The surface this antibody covers is a helix carrying an arginine and several hydrophobic side chains, flanked by loops that mix leucines with charged residues. It belongs to a DUF2283 domain-containing protein from a Dehalococcoidia bacterium. Every structure and binding change here comes from computation, not measurement.

The target sequence: MQDQRAEYDEARDRLYVQLLDESVDNTVALDDRRSVDYTADGRIVGVQFAKPFAGGINLSGIPLARVVGALILQSGHKFRMVE

The starting Fv, a pair of variable domains: VH: QVQLPESGPRLVKPSETLSLTCSVSGESISSKNNFWTWIRQHPGKGLEWIGNIYGKELTFYSPSLKTRLTISIDTSKNQFYLRLNSATAADTAVYYCARLRIILILTRLYVEVMDVWGQGTTVTVSS VL: DIVMTQSPLSLPVTPGEPASISCRSSQSLRVDIGINLLDWYLQKPGQSPQLLIYLASNRASGVPDRFSGSGSGTYFTLKISRVEAEDVGVYYCMQSLGDLDTFGQGTKVEIK

In silico complex, binder last:
Amino acid sequence: MQDQRAEYDEARDRLYVQLLDESVDNTVALDDRRSVDYTADGRIVGVQFAKPFAGGINLSGIPLARVVGALILQSGHKFRMVE
Amino acid sequence: QVQLPESGPRLVKPSETLSLTCSVSGESISSKNNFWTWIRQHPGKGLEWIGNIYGKELTFYSPSLKTRLTISIDTSKNQFYLRLNSATAADTAVYYCARLRIILILTRLYVEVMDVWGQGTTVTVSS
Amino acid sequence: DIVMTQSPLSLPVTPGEPASISCRSSQSLRVDIGINLLDWYLQKPGQSPQLLIYLASNRASGVPDRFSGSGSGTYFTLKISRVEAEDVGVYYCMQSLGDLDTFGQGTKVEIK
């Protein structure tokens, strides 16, 4: 399983989970910690998590949350899963 | 070669806890490509998804069951579990466990499939 | 929740003839070009369900090529080009796009 789909920037405490290898057209913030990138025709490119080490990973309300969660777990990065 | 036998009591009294075990044979329950799910089927009815477990602590539950439902895993026993509190007659069903496999499509998109199912175990909730 | 609606609910068939089952979803299941999170399962009498078609059109391992799936978005079809006696059972579509997997009501295929 490839770790590049869940890429963790340790210096900034940022995690990006890539679902598609496509250009990002727009980004929707779900809250201060989570945003979702989309293509122009509405397909999900990826999800960004701010401060996942400090604050944990909240998957509530994320499109394809189960796949996103599975990719994080498969990457070997270990974060708390929070509500 | 992978098999998922379900086991547990066949009769549960109302208000008691329904508890089932899925024993994974033929592979490790900790395989990075595979995750685990429970499904049930009421008598004469269709299939109803119950919930999934990813690793030890990431769970997704059916909203109609989530207040009563716990799914857990014991990697040392190669088993995962269903616990449904406060059983009622409406919980009478055949319960299946299944393997949820993550596969890579077009070398860039991951999707989930339920590719291996257990044989099912019938649980009756009756006074 | 994404609602899955199958038609017909009962499908009597004569062996040797084609059969078709439809499945509609309350939301589009498309996540990429040609990729829809719609699976088909077959439950033969007395057996557990088995995966038949995944992602709308891909046959699972060991599934005969008389089975085919098609469709995109909100409307999907399972076709059996020439029904055989062993094809009887209940067919379910299922979506996995939402946080909750949901199944159609099932289509019971039986010999006339």
């Amino acid at each position: 399983m490839q770790d590049q789909r869940a890429e963790y920037d340790e210096a900034r405490d940022r995690l990006y989970v890539q679902l598609l290898d496509e250009s990002v057209d727009n980004t929707v913030a779900l809250d201060d910690r989570r945003s979702v990138d989309y293509t122009a025709d509405g397909r999900i490119v990826g999800v960004q998590f701010a401060k996942p080490f400090a604050g944990g990973i909240n998957l509530s309300g994320i499109p394809l949350a189960r796949v996103v969660g599975a990719l994080i777990l498969q990457s070997g990065h270990k974060f708390r899963m929070v509500e | 070669q992978v098999q998922l036998p379900e086991s547990g009591p066949r009769l549960v009294k109302p208000s008691e806890t329904l508890s089932l075990t899925c024993s994974v044979s033929g592979e490790s329950i900790s395989s990075k490509n595979n995750f685990w799910t429970w499904i049930r089927q009421h008598p004469g009815k269709g299939l109803e998804w119950i919930g999934n477990i990813y690793g030890k602590e990431l769970t997704f539950y059916s909203p109609s069951l989530k207040t009563r439902l716990t799914i857990s895993i014991d990697t040392s026993k190669n088993q995962f579990y269903l616990r449904l509190n406060s059983a009622t007659a409406a919980d009478t069903a055949v319960y299946y466990c299944a393997r949820l496999r993550i596969i890579l499509i077009l070398t860039r998109l991951y999707v989930e499939v339920m590719d291996v199912w257990g044989q099912g175990t019938t649980v009756t909730v009756s006074s | 929740d994404i609602v899955m609606t199958q038609s017909p609910l009962s499908l009597p068939v004569t062996p040797g003839e084609p059969a078709s089952i439809s499945c509609r979803s309350s939301q589009s299941l498309r996540v990429d070009i040609g990729i829809n999170l719609l699976d088909w399962y077959l439950q033969k009498p007395g057996q557990s369900p088995q995966l038949l078609i995944y992602l709308a059109s891909n046959r699972a391992s060991g599934v005969p090529d008389r089975f085919s799936g098609s469709g995109s978005g909100t409307y999907f079809t399972l076709k059996i080009s020439r029904v055989e006696a062993e094809d009887v059972g209940v067919y379910y579509c299922m979506q996995s796009l939402g946080d909750l997997d949901t199944f159609g009501q099932g289509t019971k295929v039986e010999i006339k």

Heavy and light chain residues carry the prefixes H: and L:, target residues carry none, and numbering runs sequentially along each chain. Each candidate is built on the working design, the best so far, and compared with it.

If H:E112D is tested, it should come out far behind the starting design. The CDR-H3 glutamate forms a salt bridge with R66 and lies against V67, while the variant cannot be placed reliably on the target. Aspartate keeps the charge but is a carbon shorter, so reach may matter.

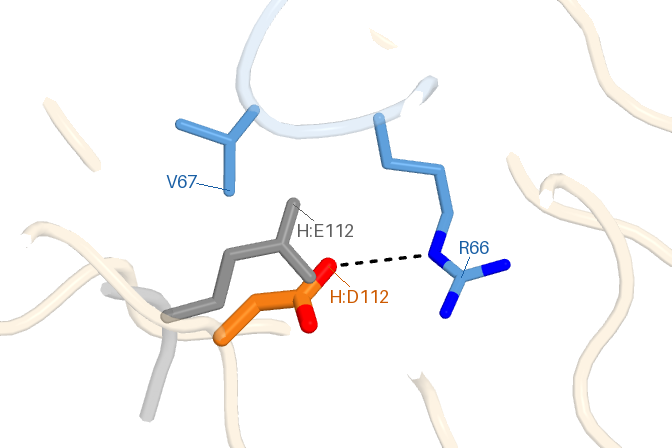
H:E112D beside R66 and V67, with the old side chain gray, the new one orange and target residues blue. The close-ups each come from a single predicted structure, whose polar contacts are dashed; the description keeps to bonds found in a majority of the models.

Carrying H:F60G and L:D32S, the binder is probably much weaker, and no dependable complex emerges. Glycine removes a CDR-H2 ring that rests on A65 and R66. Serine removes the CDR-L1 charge that pairs with R43, from a residue that also touches L20. Either loss could be responsible.

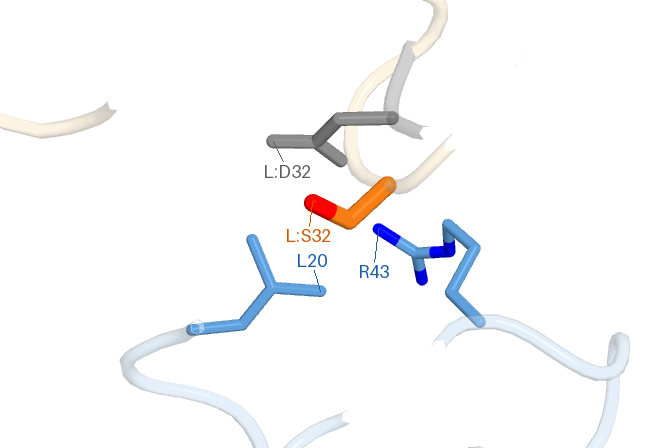
L:D32S with L20 and R43, the variant overlaid on the earlier pose.

For H:I102L, the predicted result is a gain in binding. Both isomers pack against A70 from CDR-H3, and the backbone hydrogen bond from H:K32 to Q74 disappears, so the contacts do not explain the improvement. This becomes the working design.

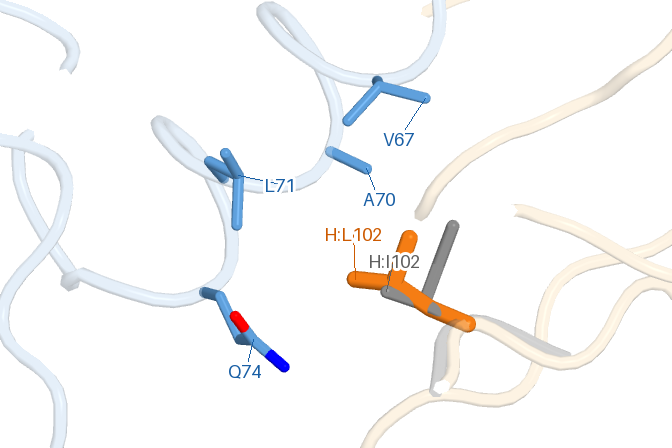
H:I102L with V67, A70, L71 and Q74.

If L:V31L and L:D99F are tested together, they should fall far behind the working design. The valine only brushes L20, R43 and L64, and the CDR-L3 aspartate grazes I62, A65 and R66. Both replacements are bulkier and might crowd the interface, but there is no trustworthy pose to check.

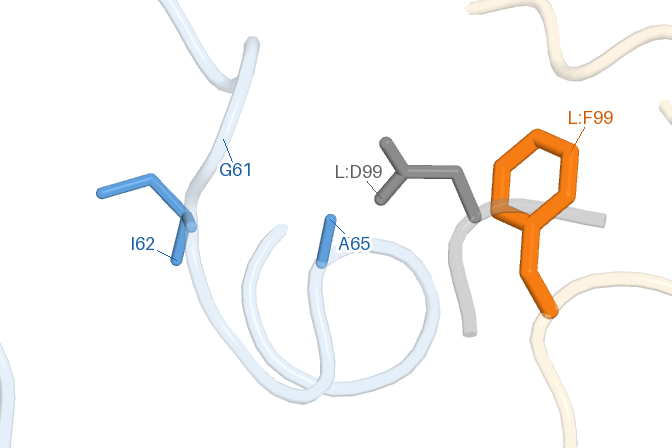
L:D99F near G61, I62 and A65.

With H:F35L, binding is probably about the same. This CDR-H1 position trades A70 for R66, while H:Y54 moves from R66 to L73 and Q74. Hydrogen bonds from H:N33 to Q74 and H:R108 to R5 are lost. The gains and losses appear to cancel, and phenylalanine stays.

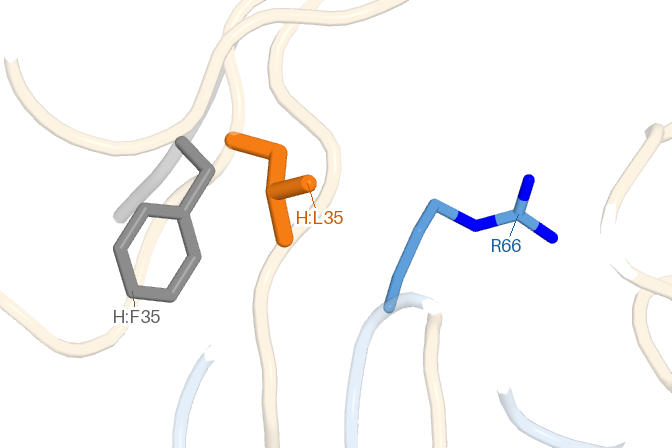
H:F35L beside R66, with the old binder overlaid on the new pose.

The prediction for H:F60I, H:R108E and H:Y110L is a large loss, with no credible bound arrangement. Two aromatic rings go at once, one from A65 and R66, the other from R5 and L71. Reversing the charge at H:108 could ease repulsion from R43, but would turn a salt bridge with E22 into a meeting of like charges. These effects cannot be separated.

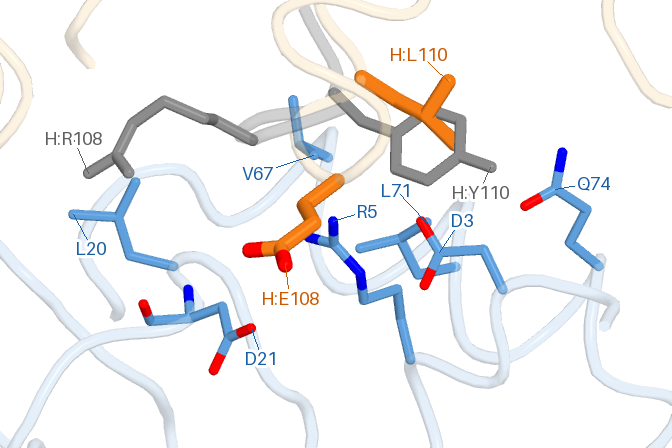
H:Y110L and H:R108E among D3, R5, L20, D21, V67, L71 and Q74, the variant overlaid on the earlier pose.

Put H:L104G, L:R30K and L:S96A to the test, and they should come out behind. Glycine gives up the leucine's contact with D3. The arginine sits near the similarly charged R43, whereas lysine makes no lasting contact. L:96 keeps its hydrogen bond to R66, which uses the backbone. Lost packing at H:104 is one possible cause.

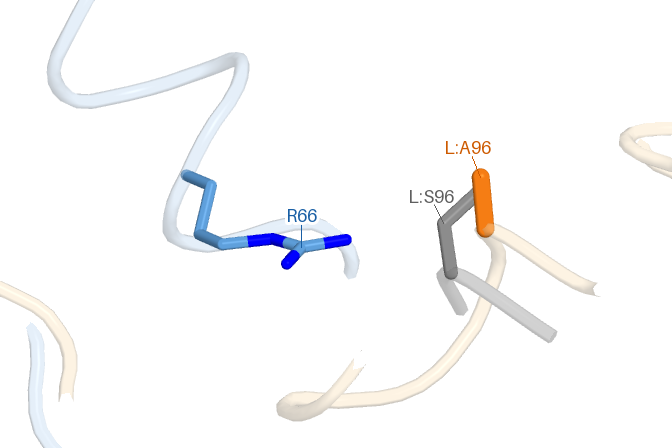
L:S96A beside R66.

Carrying H:L58P, L:R30N and L:D32E, the binder is probably far weaker, and its placement becomes uncertain. Proline restricts the CDR-H2 backbone and replaces a leucine lying across L59, G69 and L73. Asparagine removes a positive charge near R43, and glutamate lengthens the side chain that pairs with it. The proline is a reasonable suspect, though it is not tested alone.

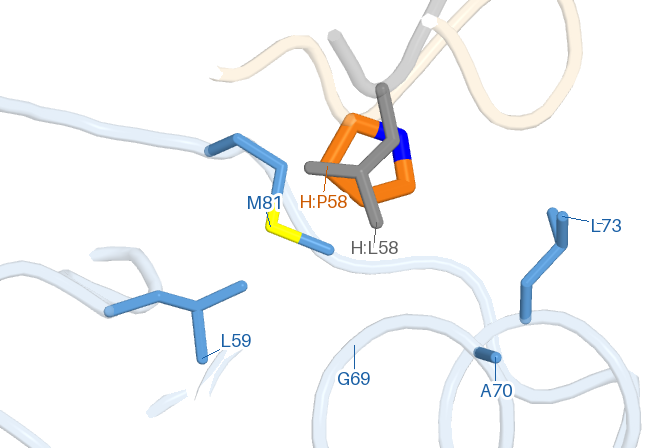
H:L58P with L59, G69, A70, L73 and M81.

For H:T107S with L:L100Y, the computed result is a large gain. Before and after, H:107 hardly meets R5 and L:100 hardly meets R66. A backbone hydrogen bond does appear between L:G98 and R66, so the effect may come indirectly through loop shape, but the contacts explain little. Both substitutions enter the working design.

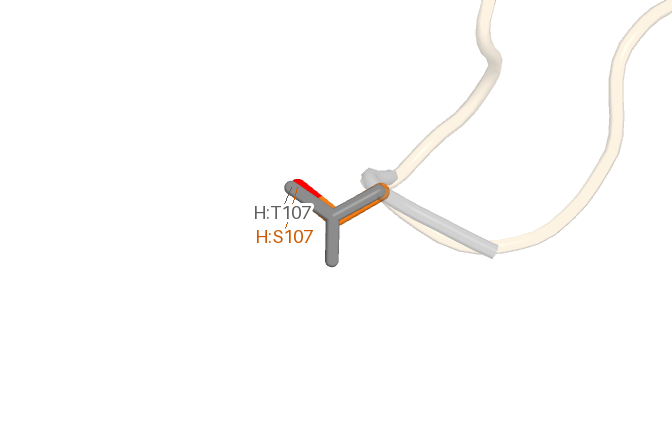
H:T107S, with no target residue near enough to draw.

If H:L102I, H:R108G and L:G98Y are tested, they should come out ahead. The tyrosine exchanges glycine's backbone bond to R66 for packing along G61, I62 and P63, a loop well suited to a flat ring. H:G108 keeps the backbone bond to R5 while shedding both the E22 salt bridge and the like charge near R43.

The restored H:I102 now touches M1 instead of A70, and H:N33 and H:F35 also turn to M1, leaving Q74 and A70. All three substitutions are carried forward and share the credit, especially since isoleucine fared worse than leucine in the earlier setting.

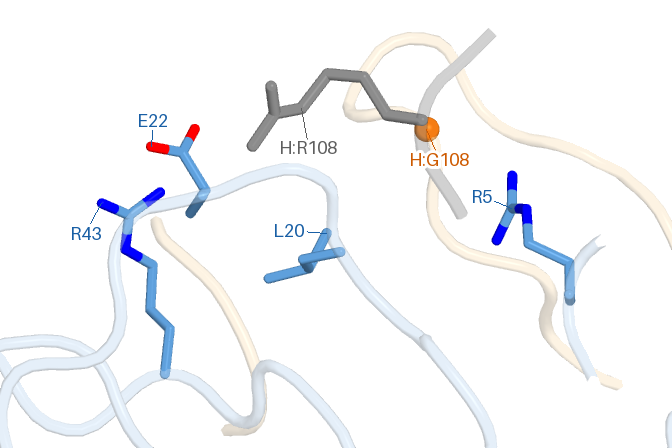
H:R108G with R5, L20, E22 and R43.

With H:N52R, H:S107T and L:Y98G, the binder is probably much weaker, and no convincing pose remains. Glycine takes the ring off G61, I62 and P63, while arginine brings a positive charge to a CDR-H2 position at the edge of R66. Both look unfavorable. Threonine reverses an earlier substitution at a position that only skims L20.

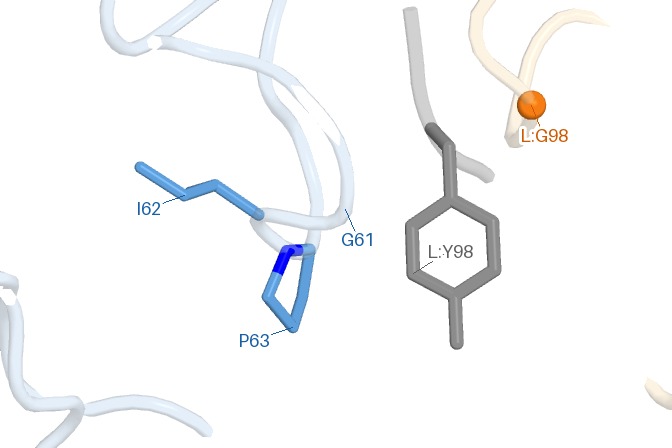
L:Y98G with G61, I62 and P63.

For L:D99N, the prediction is parity with the working design. Aspartate and asparagine make the same glancing contacts with L59, S60, A65 and R66, suggesting that the charge adds little despite the nearby arginine. Aspartate is retained.

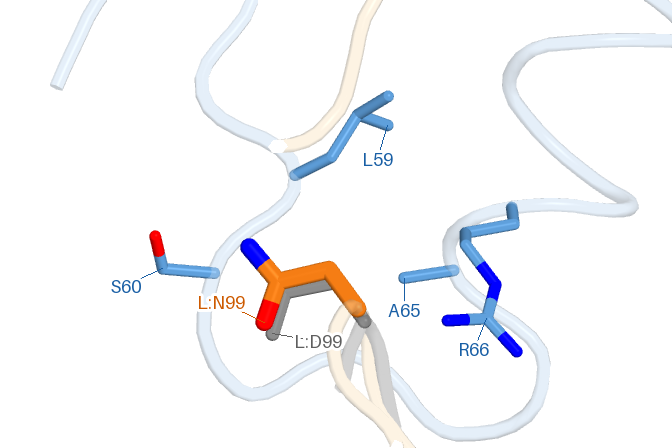
L:D99N near L59, S60, A65 and R66.

Tested alone, L:L97M should come out level. Like leucine, methionine lies against P63, and the backbone-to-backbone hydrogen bond with L64 survives, although H:Y110 loses its bond to the Q2 backbone. Either aliphatic side chain seems to serve, and leucine stays.

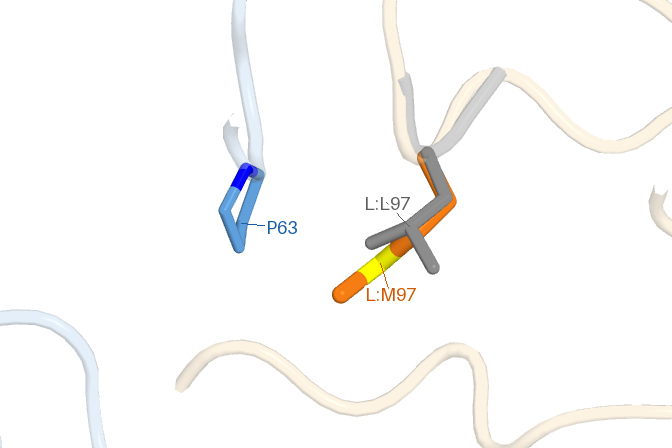
L:L97M against P63.

Carrying H:F60E, the binder is probably far weaker. The phenylalanine now packs on L59 and R66, and glutamate leaves no reliable complex. An acid near an arginine may look attractive, but this position appears to need the ring's broad nonpolar face, which fits the earlier losses involving glycine and isoleucine.

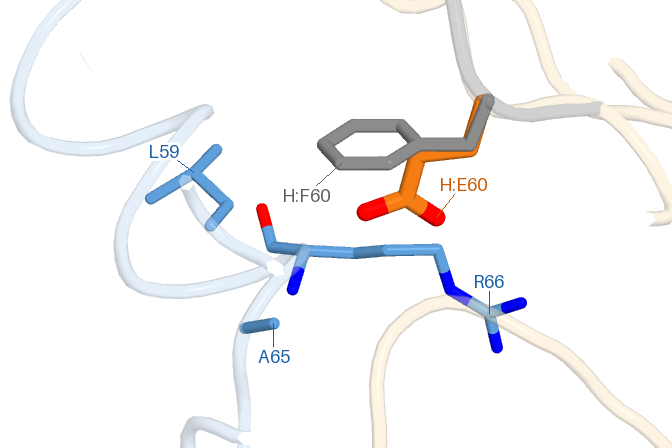
H:F60E with L59, A65 and R66, the variant overlaid on the earlier pose.

The modelled result for L:D99S is essentially unchanged binding. Serine still grazes A65 and R66 but no longer reaches L59 or S60. Several small polar residues seem acceptable here, and the working design keeps aspartate.

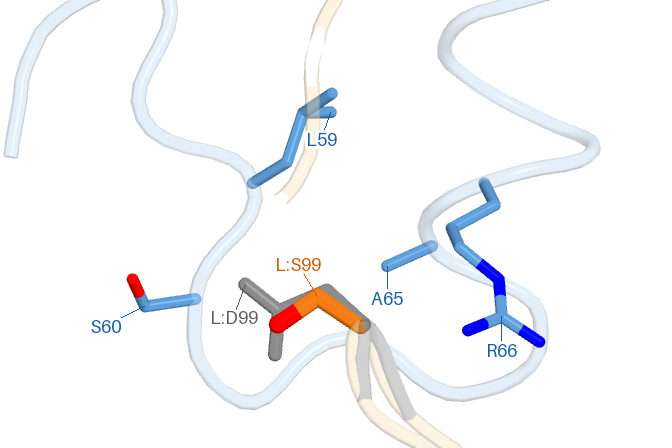
L:D99S near L59, S60, A65 and R66.

If H:I102V is tested, it should land far behind. One carbon smaller, valine has no steady contact with the target, and H:N33 and H:F35 lose M1 too. A new salt bridge from H:E57 to K78 and a backbone bond from H:Y110 to Q4 do not compensate. Isoleucine's extra reach may hold the cluster around M1 together.

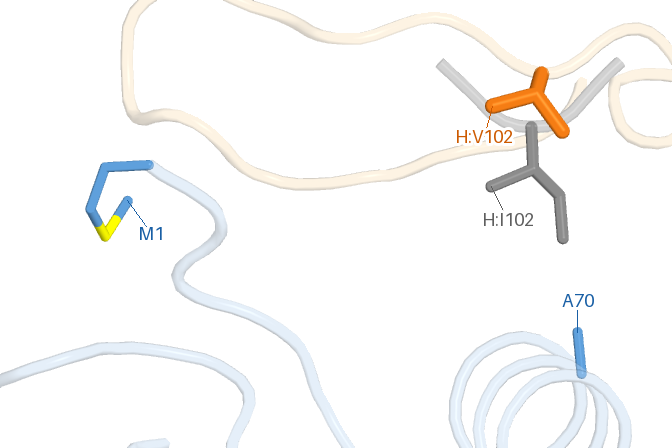
H:I102V with M1 and A70.

With H:L109F and L:L97F, the binder is probably much weaker. The CDR-H3 ring keeps L20 and L64 but loses L19, while L:F97 preserves the contacts with P63 and L64. H:Y110 gains a backbone bond to Q4, and H:N33 and H:F35 let go of M1. The added bulk may shift the fit, though neither ring can be singled out.

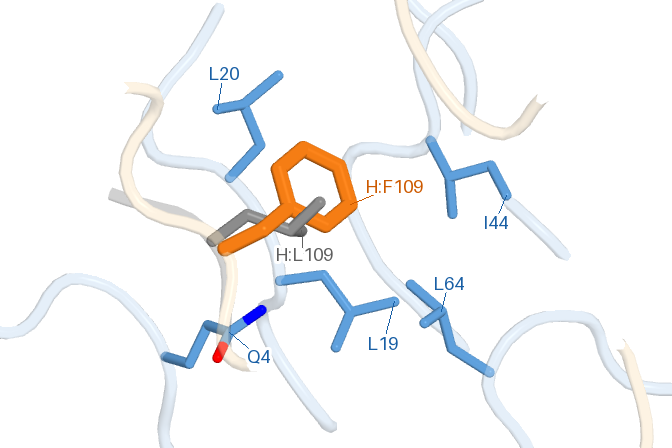
H:L109F among Q4, L19, L20, I44 and L64.

For H:G108S with H:E112D, the predicted result is a large loss. Serine touches Q2 and Q4 in place of glycine's backbone bond to R5. Aspartate keeps the R66 salt bridge but loses the packing on R66 and V67. H:N33 and H:F35 again lose M1, despite new contacts to A65, Q4 and S60 elsewhere. Since H:E112D also did badly alone, serine need not be the cause.

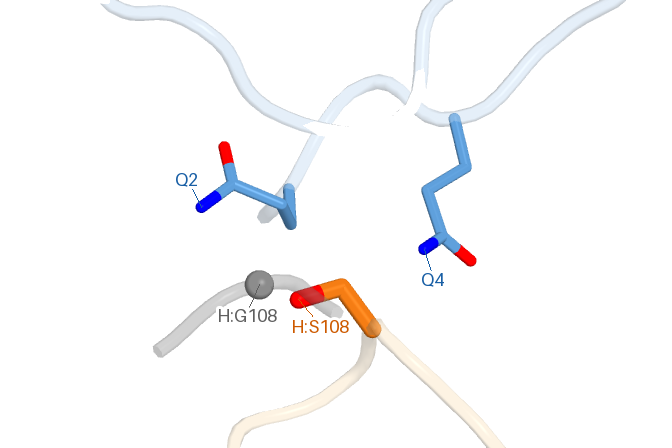
H:G108S beside Q2 and Q4.

The best design overall carries H:T107S, H:R108G, L:G98Y and L:L100Y, with H:102 back at its original isoleucine. It is predicted to bind far better than the start, through a confidently modelled interface.

Its sequence: VH: QVQLPESGPRLVKPSETLSLTCSVSGESISSKNNFWTWIRQHPGKGLEWIGNIYGKELTFYSPSLKTRLTISIDTSKNQFYLRLNSATAADTAVYYCARLRIILILSGLYVEVMDVWGQGTTVTVSS VL: DIVMTQSPLSLPVTPGEPASISCRSSQSLRVDIGINLLDWYLQKPGQSPQLLIYLASNRASGVPDRFSGSGSGTYFTLKISRVEAEDVGVYYCMQSLYDYDTFGQGTKVEIK

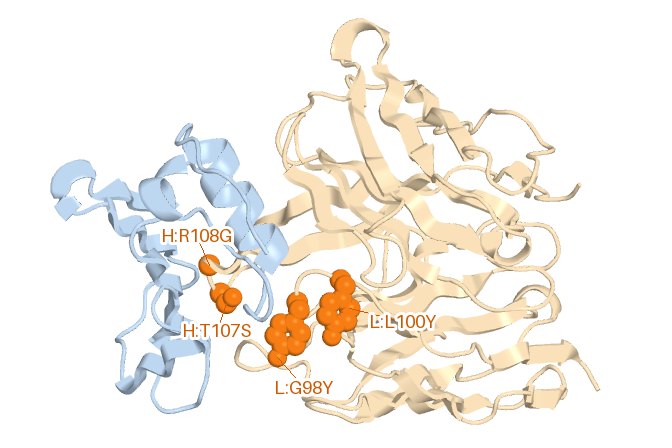
The final complex, with the target pale blue, the binder pale orange and side chains that differ from the start as orange spheres.

The predictions favor a binder that surrounds R66 with both charge and packing: H:E112 and L:D101 supply salt bridges, and H:Y54 and H:F60 supply aromatic faces. They also favor covering the nonpolar surface nearby, with H:L109 on L19, L20 and L64, H:L58 on G69 and M81, leucine or methionine at L:97 against P63, and L:Y98 along G61 to P63. H:I102, H:N33, H:F35 and H:Y110 gather around M1, while L:D32 pairs with R43. The best combination also has serine at H:107, glycine at H:108 and tyrosine at L:100, though their individual contributions are unresolved. L:99 accepts small polar residues.

The clearest things to avoid, by these predictions, are shortening H:E112 or H:I102 and replacing the H:F60 ring with an acid. Proline at H:58 and extra bulk at H:109, L:31, L:97 or L:99 deserve caution, although each is tried only alongside other substitutions.